Shaping a nanobody interface on a DUF86 domain-containing protein

A surface that mixes acidic, basic and nonpolar side chains asks a binder to cover its greasy patches without stranding the charges beside them. The site considered here, on a bacterial DUF86 domain-containing protein, poses this problem across several helices and their connecting loops.

Target sequence: MTQRTVLHFLEDILKATDAIYGFVLHMNYEAFANDEKTIRAVEREFEIIGEAVKKIPDSFTEKYPDIPWRSVAGMKDRLTHHYWETEADILWKTIKESVPQLKAIIKKMIENESMEKR

Starting nanobody: QVQLQESGGGLVQPGGSLRLSCTASESISNFIVVGWYRQISGKERELVARIRMISGRTDYSDSVKGRFTITRDNTKNTVYLQMNSLKRGDTAVYYCNALDVNLFGPEDIWGQGTQVTVSS

Structure prediction before any mutation:
Amino acid sequence: MTQRTVLHFLEDILKATDAIYGFVLHMNYEAFANDEKTIRAVEREFEIIGEAVKKIPDSFTEKYPDIPWRSVAGMKDRLTHHYWETEADILWKTIKESVPQLKAIIKKMIENESMEKR
Amino acid sequence: QVQLQESGGGLVQPGGSLRLSCTASESISNFIVVGWYRQISGKERELVARIRMISGRTDYSDSVKGRFTITRDNTKNTVYLQMNSLKRGDTAVYYCNALDVNLFGPEDIWGQGTQVTVSS
């Protein structure tokens, strides 16, 4: 896996986080919880994030051991599986609290890898 | 790390009442759901009651509807389970559970449990 290929996966993750923000722009919780189309779109973006993370090689993920790569990789399933009737609550909280943290981490990784420091 | 501490369990006669408390080490308004589960000896853990922190909506299992009430006090970081008209079948270890979300996705946080025994 080349460094350029890893950057593509990181960029895919970043794009997915930005798409989530766009989908919920100008929504409050009640608007989101009653908008099944938006909920499914958000879930799709979490699936994209998970798939991109699964393609990042261990040699890269080992450089960032504080990141729970396995948990991020399974994010969509964990967000929608086992939490019947609270799906919108889980997604909303994830969007408001976890997505900003993930975005910040990914942006820093892209910055670090683009400088190609040795 | 987030911790939940249950209290209020004990021995009570049929028809009696108990109030369980679950106190969190952080603000309970940060959780998605806080609830009570119970494990009757020889059975799997089952939902008793839960409260959704965003909406305040409560849910109860059919076996406890009308007898148990879940409430919260955000200023004390505590969720309560008021148990009235207790029956011998309510004898169980009662666990507090909180559902949170972090970078890892949803996470269940469990208390250590408190014993409720309904016996004459």

All structures and outcomes below are computed, and none has been confirmed by experiment. Residues are numbered sequentially along each chain, without an antibody numbering scheme. Each candidate adds mutations to the current lead, the best nanobody so far, and is compared with it.

The first candidate is V34I, at a CDR1 valine with no stable target contact. Predicted affinity is essentially unchanged, and the starting design remains the current lead. The isoleucine also stays out of the interface, which probably explains the neutral result, although binder L99 and D108 lose contact with target Y83.

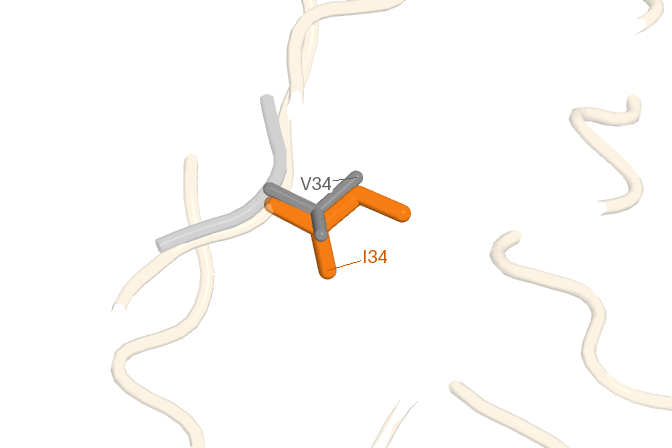
V34I, with no target residue near enough to draw; close-ups show old side chains in gray, new ones in orange and target residues in blue. Throughout, dashed lines are the polar contacts of just the one model drawn; the text counts only contacts that most of the models share.

F104W enlarges a CDR3 ring that rests on target P68 while its backbone hydrogen-bonds to target R78. The mutation is expected to enhance affinity and is carried forward. Tryptophan keeps those contacts and also reaches target I67 and V72, so it likely covers this nonpolar patch more fully.

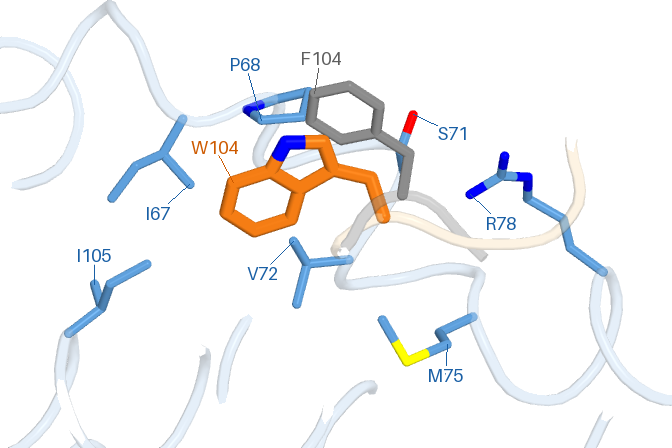
F104W among target I67, P68, V72 and R78.

In F31Y/V101F/W104V, the original phenylalanine grazes target K93, the valine lies against target K93 and T94, and the tryptophan covers the patch around target P68. This candidate scores below the current lead. Binder V104 meets target S71 but gives up I67 and V72, while F101 adds target S98 and binder N102 loses its backbone bond there. Either loss could contribute.

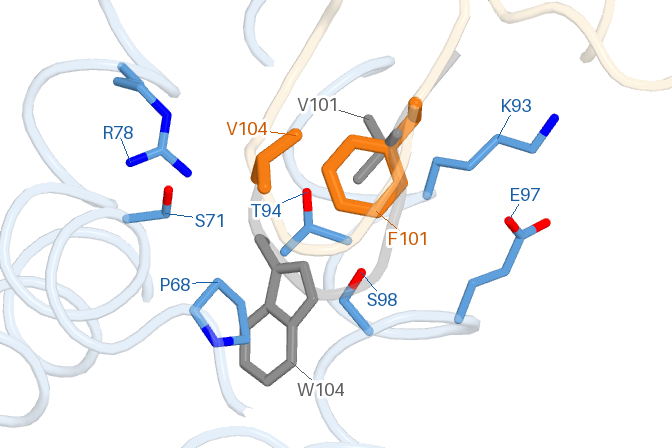
W104V and V101F with target P68, S71, K93, T94 and S98.

R52L/L99E/N102D changes a CDR2 arginine salt-bridged to target E85, a CDR3 leucine against target I90, and an asparagine with a backbone hydrogen bond to target S98. The predicted effect is strongly negative. No reliable binding arrangement emerges, so new contacts cannot be assigned. Removing a positive charge and adding acids near an acidic target loop is a plausible cause.

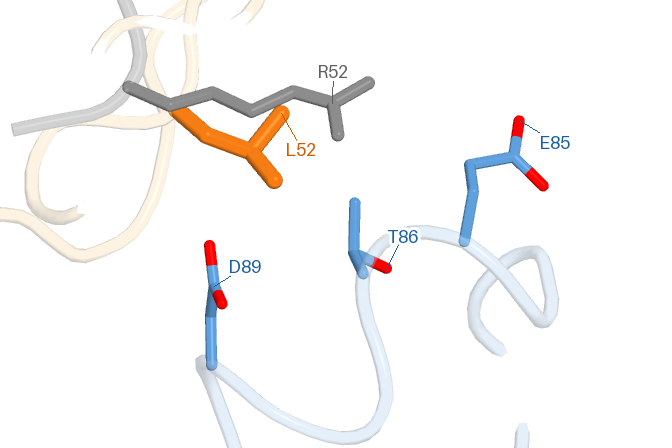
R52L beside target E85, T86 and D89.

R52F changes that arginine alone. Besides forming its salt bridge, it hydrogen-bonds to the backbone of target E85 and leans on E85 and T86. The result is a poorer predicted binder. Phenylalanine retains only the packing against target T86, suggesting that bulk cannot replace arginine's charge and hydrogen-bond donors.

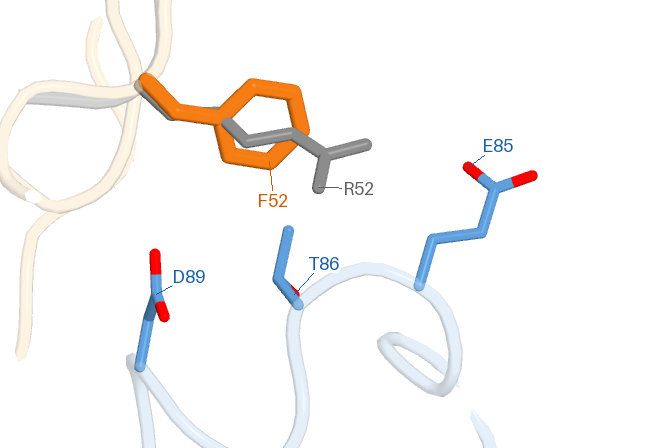
R52F beside target E85, T86 and D89.

V101P/N102D/L103F rewrites a CDR3 stretch where valine touches target K93 and T94, asparagine bonds to target S98, and leucine nestles against target S98, Q101 and L102. Together the mutations are expected to hurt. The bond to S98 survives, but proline moves to target E97, phenylalanine sits on target Q101 and I105, and the loop probably fits these helices less well.

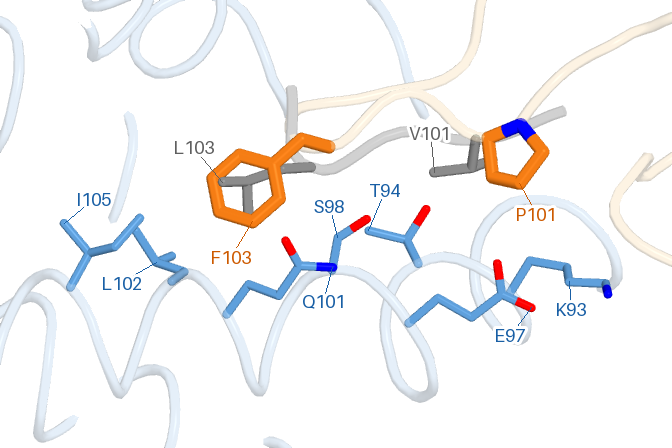
L103F and V101P along target K93, T94, E97, Q101 and I105.

R52Y/D100E/L103T replaces the salt-bridge partners of target E85 and K93, along with the leucine on target S98, Q101 and L102. It is expected to reduce affinity. Tyrosine only brushes target D89, glutamate finds no lasting partner, and threonine keeps just target Q101. The lost ion pairs and thinner packing likely outweigh new contacts made by binder G105 and P106.

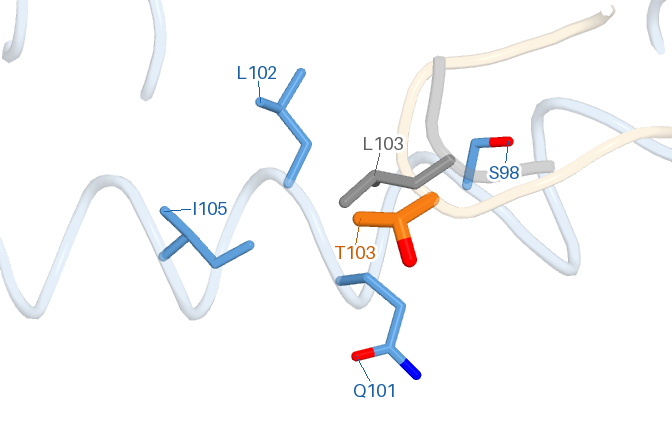
L103T facing target S98, Q101, L102 and I105.

I32L/N102R/L103I alters the CDR1 isoleucine seated on target D89, I90 and K93, plus the CDR3 pair at target S98. The candidate scores far below the current lead, and its placement on the target is too uncertain to interpret. Leucine and isoleucine differ only in branching, so shape may matter, but the added arginine could equally be responsible.

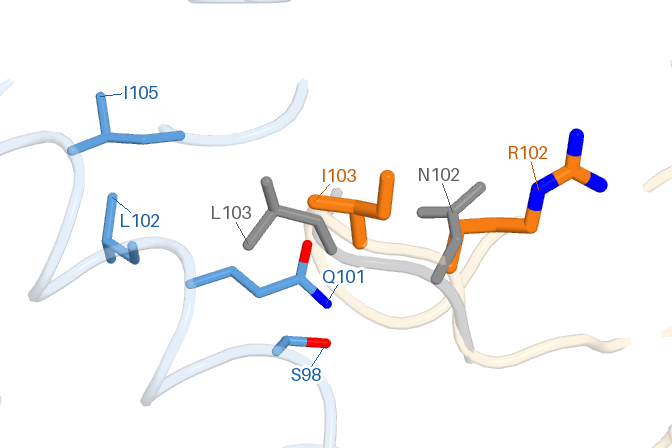
L103I and N102R near target S98, Q101, L102 and I105.

W104H/P106T/D108N changes the tryptophan over target I67, P68 and V72, a proline against target R78 and L79, and an aspartate with no regular partner. This is a better predicted binder and becomes the current lead. Histidine keeps target P68 and makes a backbone hydrogen bond to target S71, threonine skims target R78 and H82, and asparagine stays free. Binder L103 now reaches target P68, I54 meets target W92, and V101 gains a backbone bond to target K93. The benefit may come from CDR3 settling differently, though no single mutation can be credited.

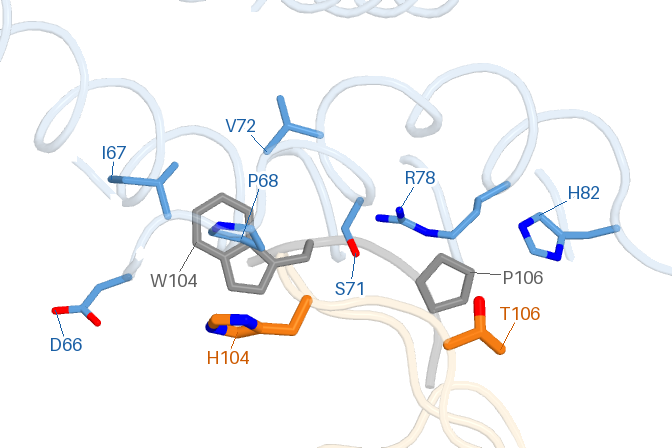
W104H and P106T with target P68, S71, V72, R78 and H82.

N102R/L103F/G105P acts on this rearranged loop, where asparagine has a backbone bond to target R78, leucine sits among target P68, V72 and S98, and glycine lightly meets target S71 and R78. A large drop in affinity is predicted. Proline rests on target R78, but arginine and phenylalanine only graze target S71, and binder N30, D100 and V101 lose their polar links to target K93. The bulkier, stiffer loop seems unable to seat as before.

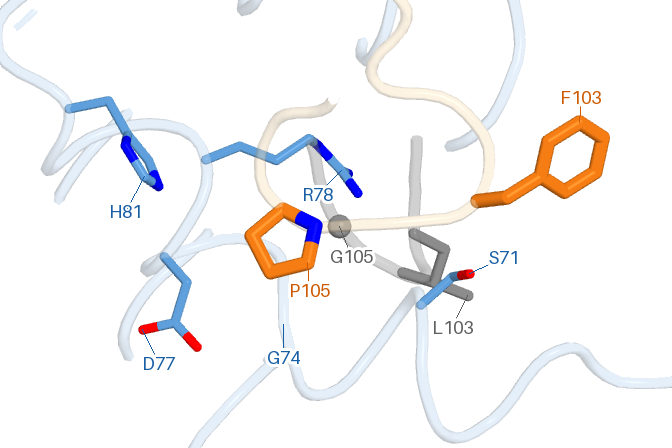
L103F and G105P near target S71, G74 and R78, with the old binder laid onto the new pose.

R57K swaps basic side chains at a CDR2 position with no persistent target contact. It scores level with the current lead and is not kept. Lysine likewise finds no partner, consistent with a neutral change, although binder R50 picks up packing against target W84.

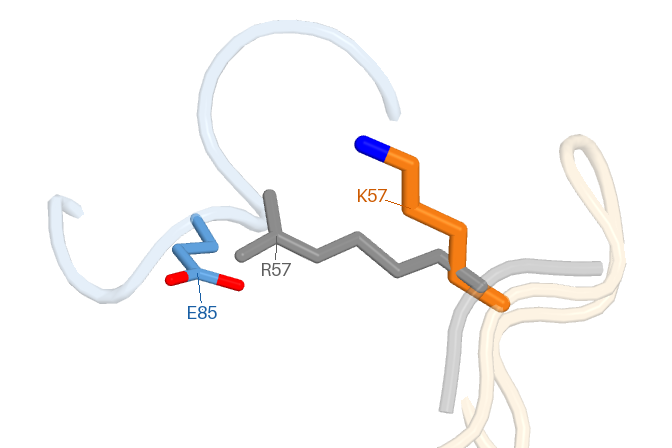
R57K near target E85.

T106I removes the hydroxyl from a CDR3 residue that only skims target R78 and H82. The predicted effect is negligible, so threonine stays. Isoleucine makes just a glancing contact with target R78, which suggests that neither side chain contributes much in this arrangement.

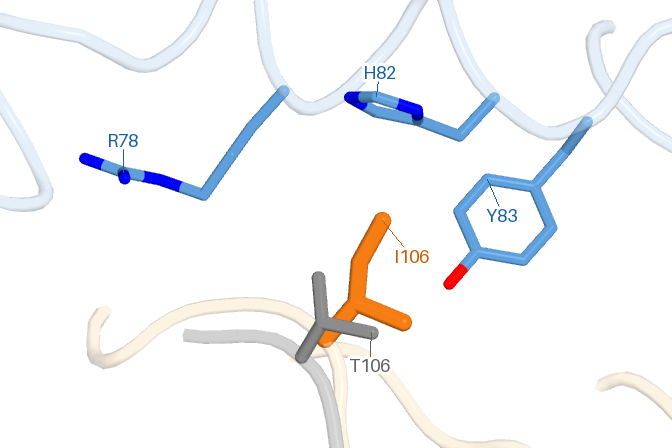
T106I alongside target R78, H82 and Y83.

I32W/R50N/D59N enlarges the isoleucine on target D89, I90 and K93, replaces an arginine bonded to the backbone of target W84, and neutralizes an aspartate close to target E85. The combination is expected to hurt badly. Tryptophan reaches target H82 and hydrogen-bonds to D89, but neither asparagine engages, and binder R52 loses its bond to the target E85 backbone. Any relief of charge repulsion appears too small to offset the disturbed CDR2 contacts.

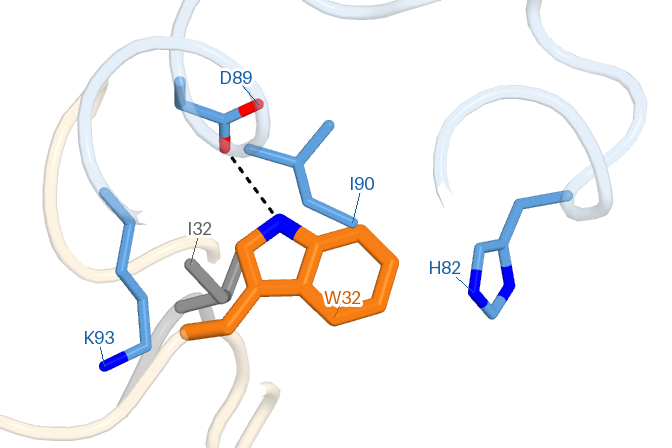
I32W against target H82, D89, I90 and K93.

V33Y/S55A/D100N changes a CDR1 valine currently without a stable contact, a CDR2 serine on target Y29, and the aspartate paired with target K93. It scores above the current lead and takes its place. Tyrosine reaches target T86, alanine stays on target Y29, and asparagine holds target K93 through a hydrogen bond. Binder L99 also gains packing on target Y83 and I90, and I54 on target K93. Broader packing is a likely reason, but the individual contributions are unresolved.

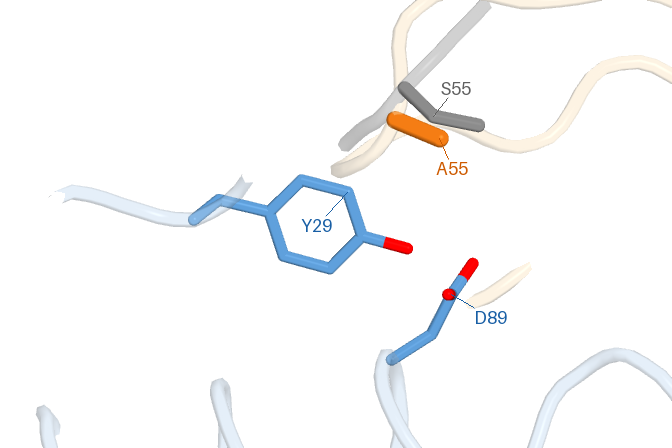
S55A next to target Y29 and D89.

I32F/Y33F/T106I alters the isoleucine on target D89, I90 and K93, the new tyrosine on target T86, and a threonine now resting on target Y83. Its predicted effect is negative. The new side chains all contact target W84, while binder R50 loses a salt bridge to target E85 and L99 leaves target I90. Nonpolar packing around W84 may draw the binder away from more useful contacts.

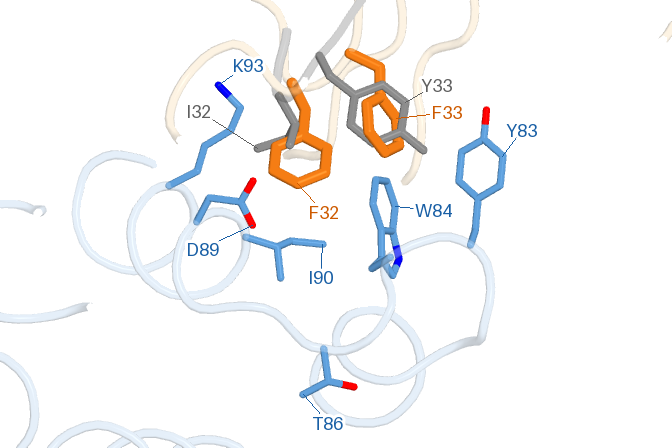
I32F and Y33F with target Y83, W84, T86, D89 and I90.

In Y33H/V101N/G105D, the outgoing tyrosine touches target T86, the valine lies on target I90 with a backbone bond to K93, and the glycine has a backbone bond to target S71. This is a much poorer predicted binder. Asparagine hydrogen-bonds to target T94, but histidine and aspartate scarcely reach target T86 and S71, respectively. These polar replacements probably cost both packing and a close backbone approach.

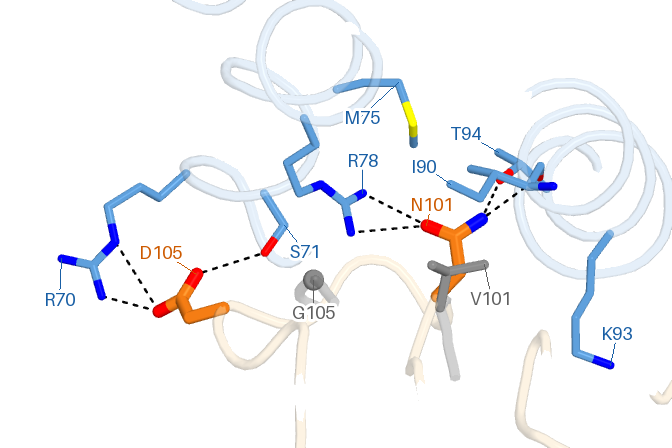
V101N and G105D with target S71, R78, I90, K93 and T94.

R52N/V101A/L103F shortens the arginine, which now bonds to target Y29, E85 and D89, trims the valine on target I90, and enlarges the leucine among target P68, V72 and S98. Affinity is expected to fall sharply. The complex cannot be modelled with confidence, so contacts offer no explanation, though the result agrees with the earlier cost of replacing binder R52 alone.

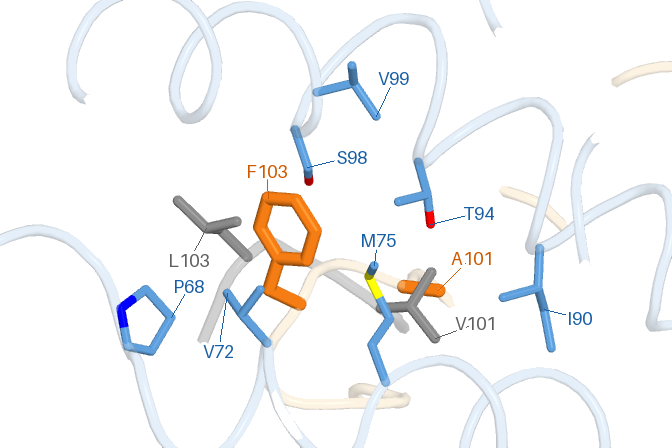
L103F and V101A among target P68, V72, I90, T94 and S98.

R50G/R57I/L103V removes arginines now salt-bridged to target E85 and E30, respectively, and shortens the leucine on target P68, V72 and S98. It scores well below the current lead, a large setback. Glycine and isoleucine merely brush target W84, and valine keeps only a backbone bond to target S71. Losing charge pairing and nonpolar packing together is the likely cause.

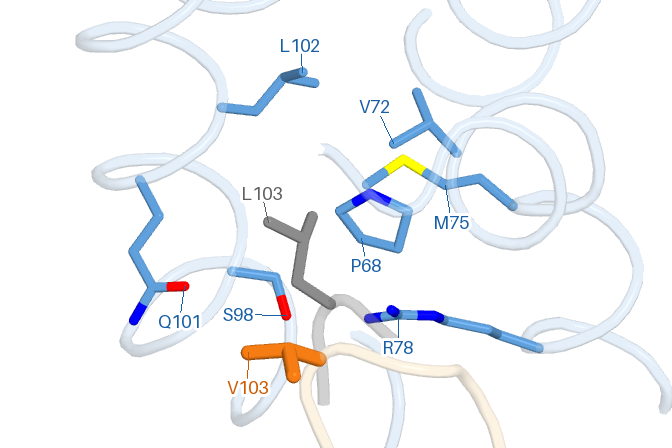
L103V surrounded by target P68, V72, M75 and S98.

I32V/R50M/L99P changes the isoleucine on target D89, I90 and K93, the arginine paired with target E85, and the leucine on target Y83 and I90. The mutations are expected to reduce affinity greatly. Valine keeps the same partners, but methionine trades the salt bridge for packing on target W84 and T86, and proline retains only target I90. Binder I54 and N100 also let go of target K93, suggesting a wider shift of the interface.

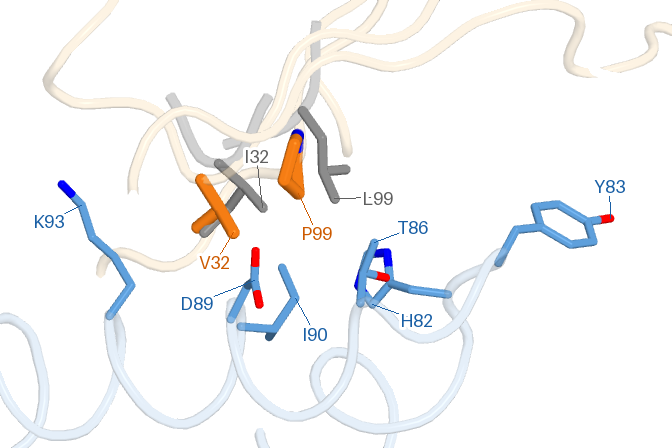
I32V and L99P with target Y83, T86, D89, I90 and K93.

The best design overall is the one produced by V33Y/S55A/D100N, which differs from the start by V33Y/S55A/D100N/F104H/P106T/D108N. It is a far better predicted binder than the starting nanobody, and its interface is modelled with confidence.

Final sequence: QVQLQESGGGLVQPGGSLRLSCTASESISNFIYVGWYRQISGKERELVARIRMIAGRTDYSDSVKGRFTITRDNTKNTVYLQMNSLKRGDTAVYYCNALNVNLHGTENIWGQGTQVTVSS

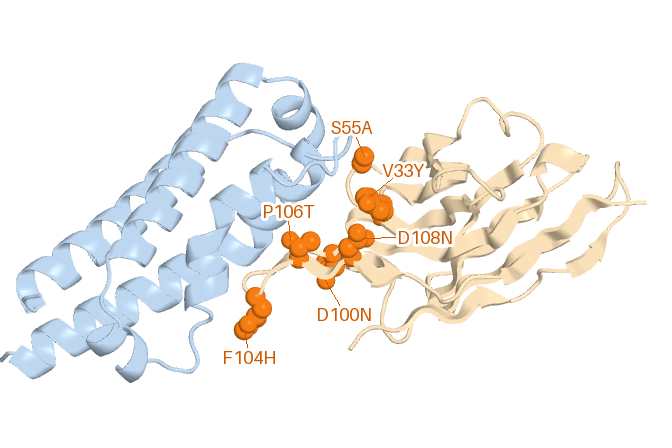
The final complex, with the target in pale blue, the binder in pale orange and side chains that differ from the start as orange spheres.

The predictions favor a basic CDR2 facing the target's acids, with binder R50 at target E85 and binder R52 linking target Y29, D89 and the E85 backbone. The case for R52 is clearest, because it was replaced on its own. Binder R57 pairs with target E30, although lysine was neutral there before that contact appeared.

Elsewhere they favor medium-sized aliphatic side chains: binder I32, L99 and V101 around target I90, and binder L103 against target P68, V72 and S98. The best design also places Y33 on target T86, a small A55 on target Y29, N100 within hydrogen-bonding reach of target K93, and a flexible G105 beside target S71. At binder position 104, a ring over target P68 appears suitable, since tryptophan helped alone and histidine did well alongside P106T/D108N.

The predictions argue against stripping the charge from binder R50 or R52, resizing or rebranching I32 and L103, replacing L99, V101 or G105, and putting a charge at binder position 102. Apart from R52, these cautions rest on combined mutations, so they are patterns with individual causes still unproven. Extra packing on target W84 never accompanied an improvement. What the predictions favor is added packing that leaves the CDR2 charge pairs and CDR3 backbone hydrogen bonding well supplied.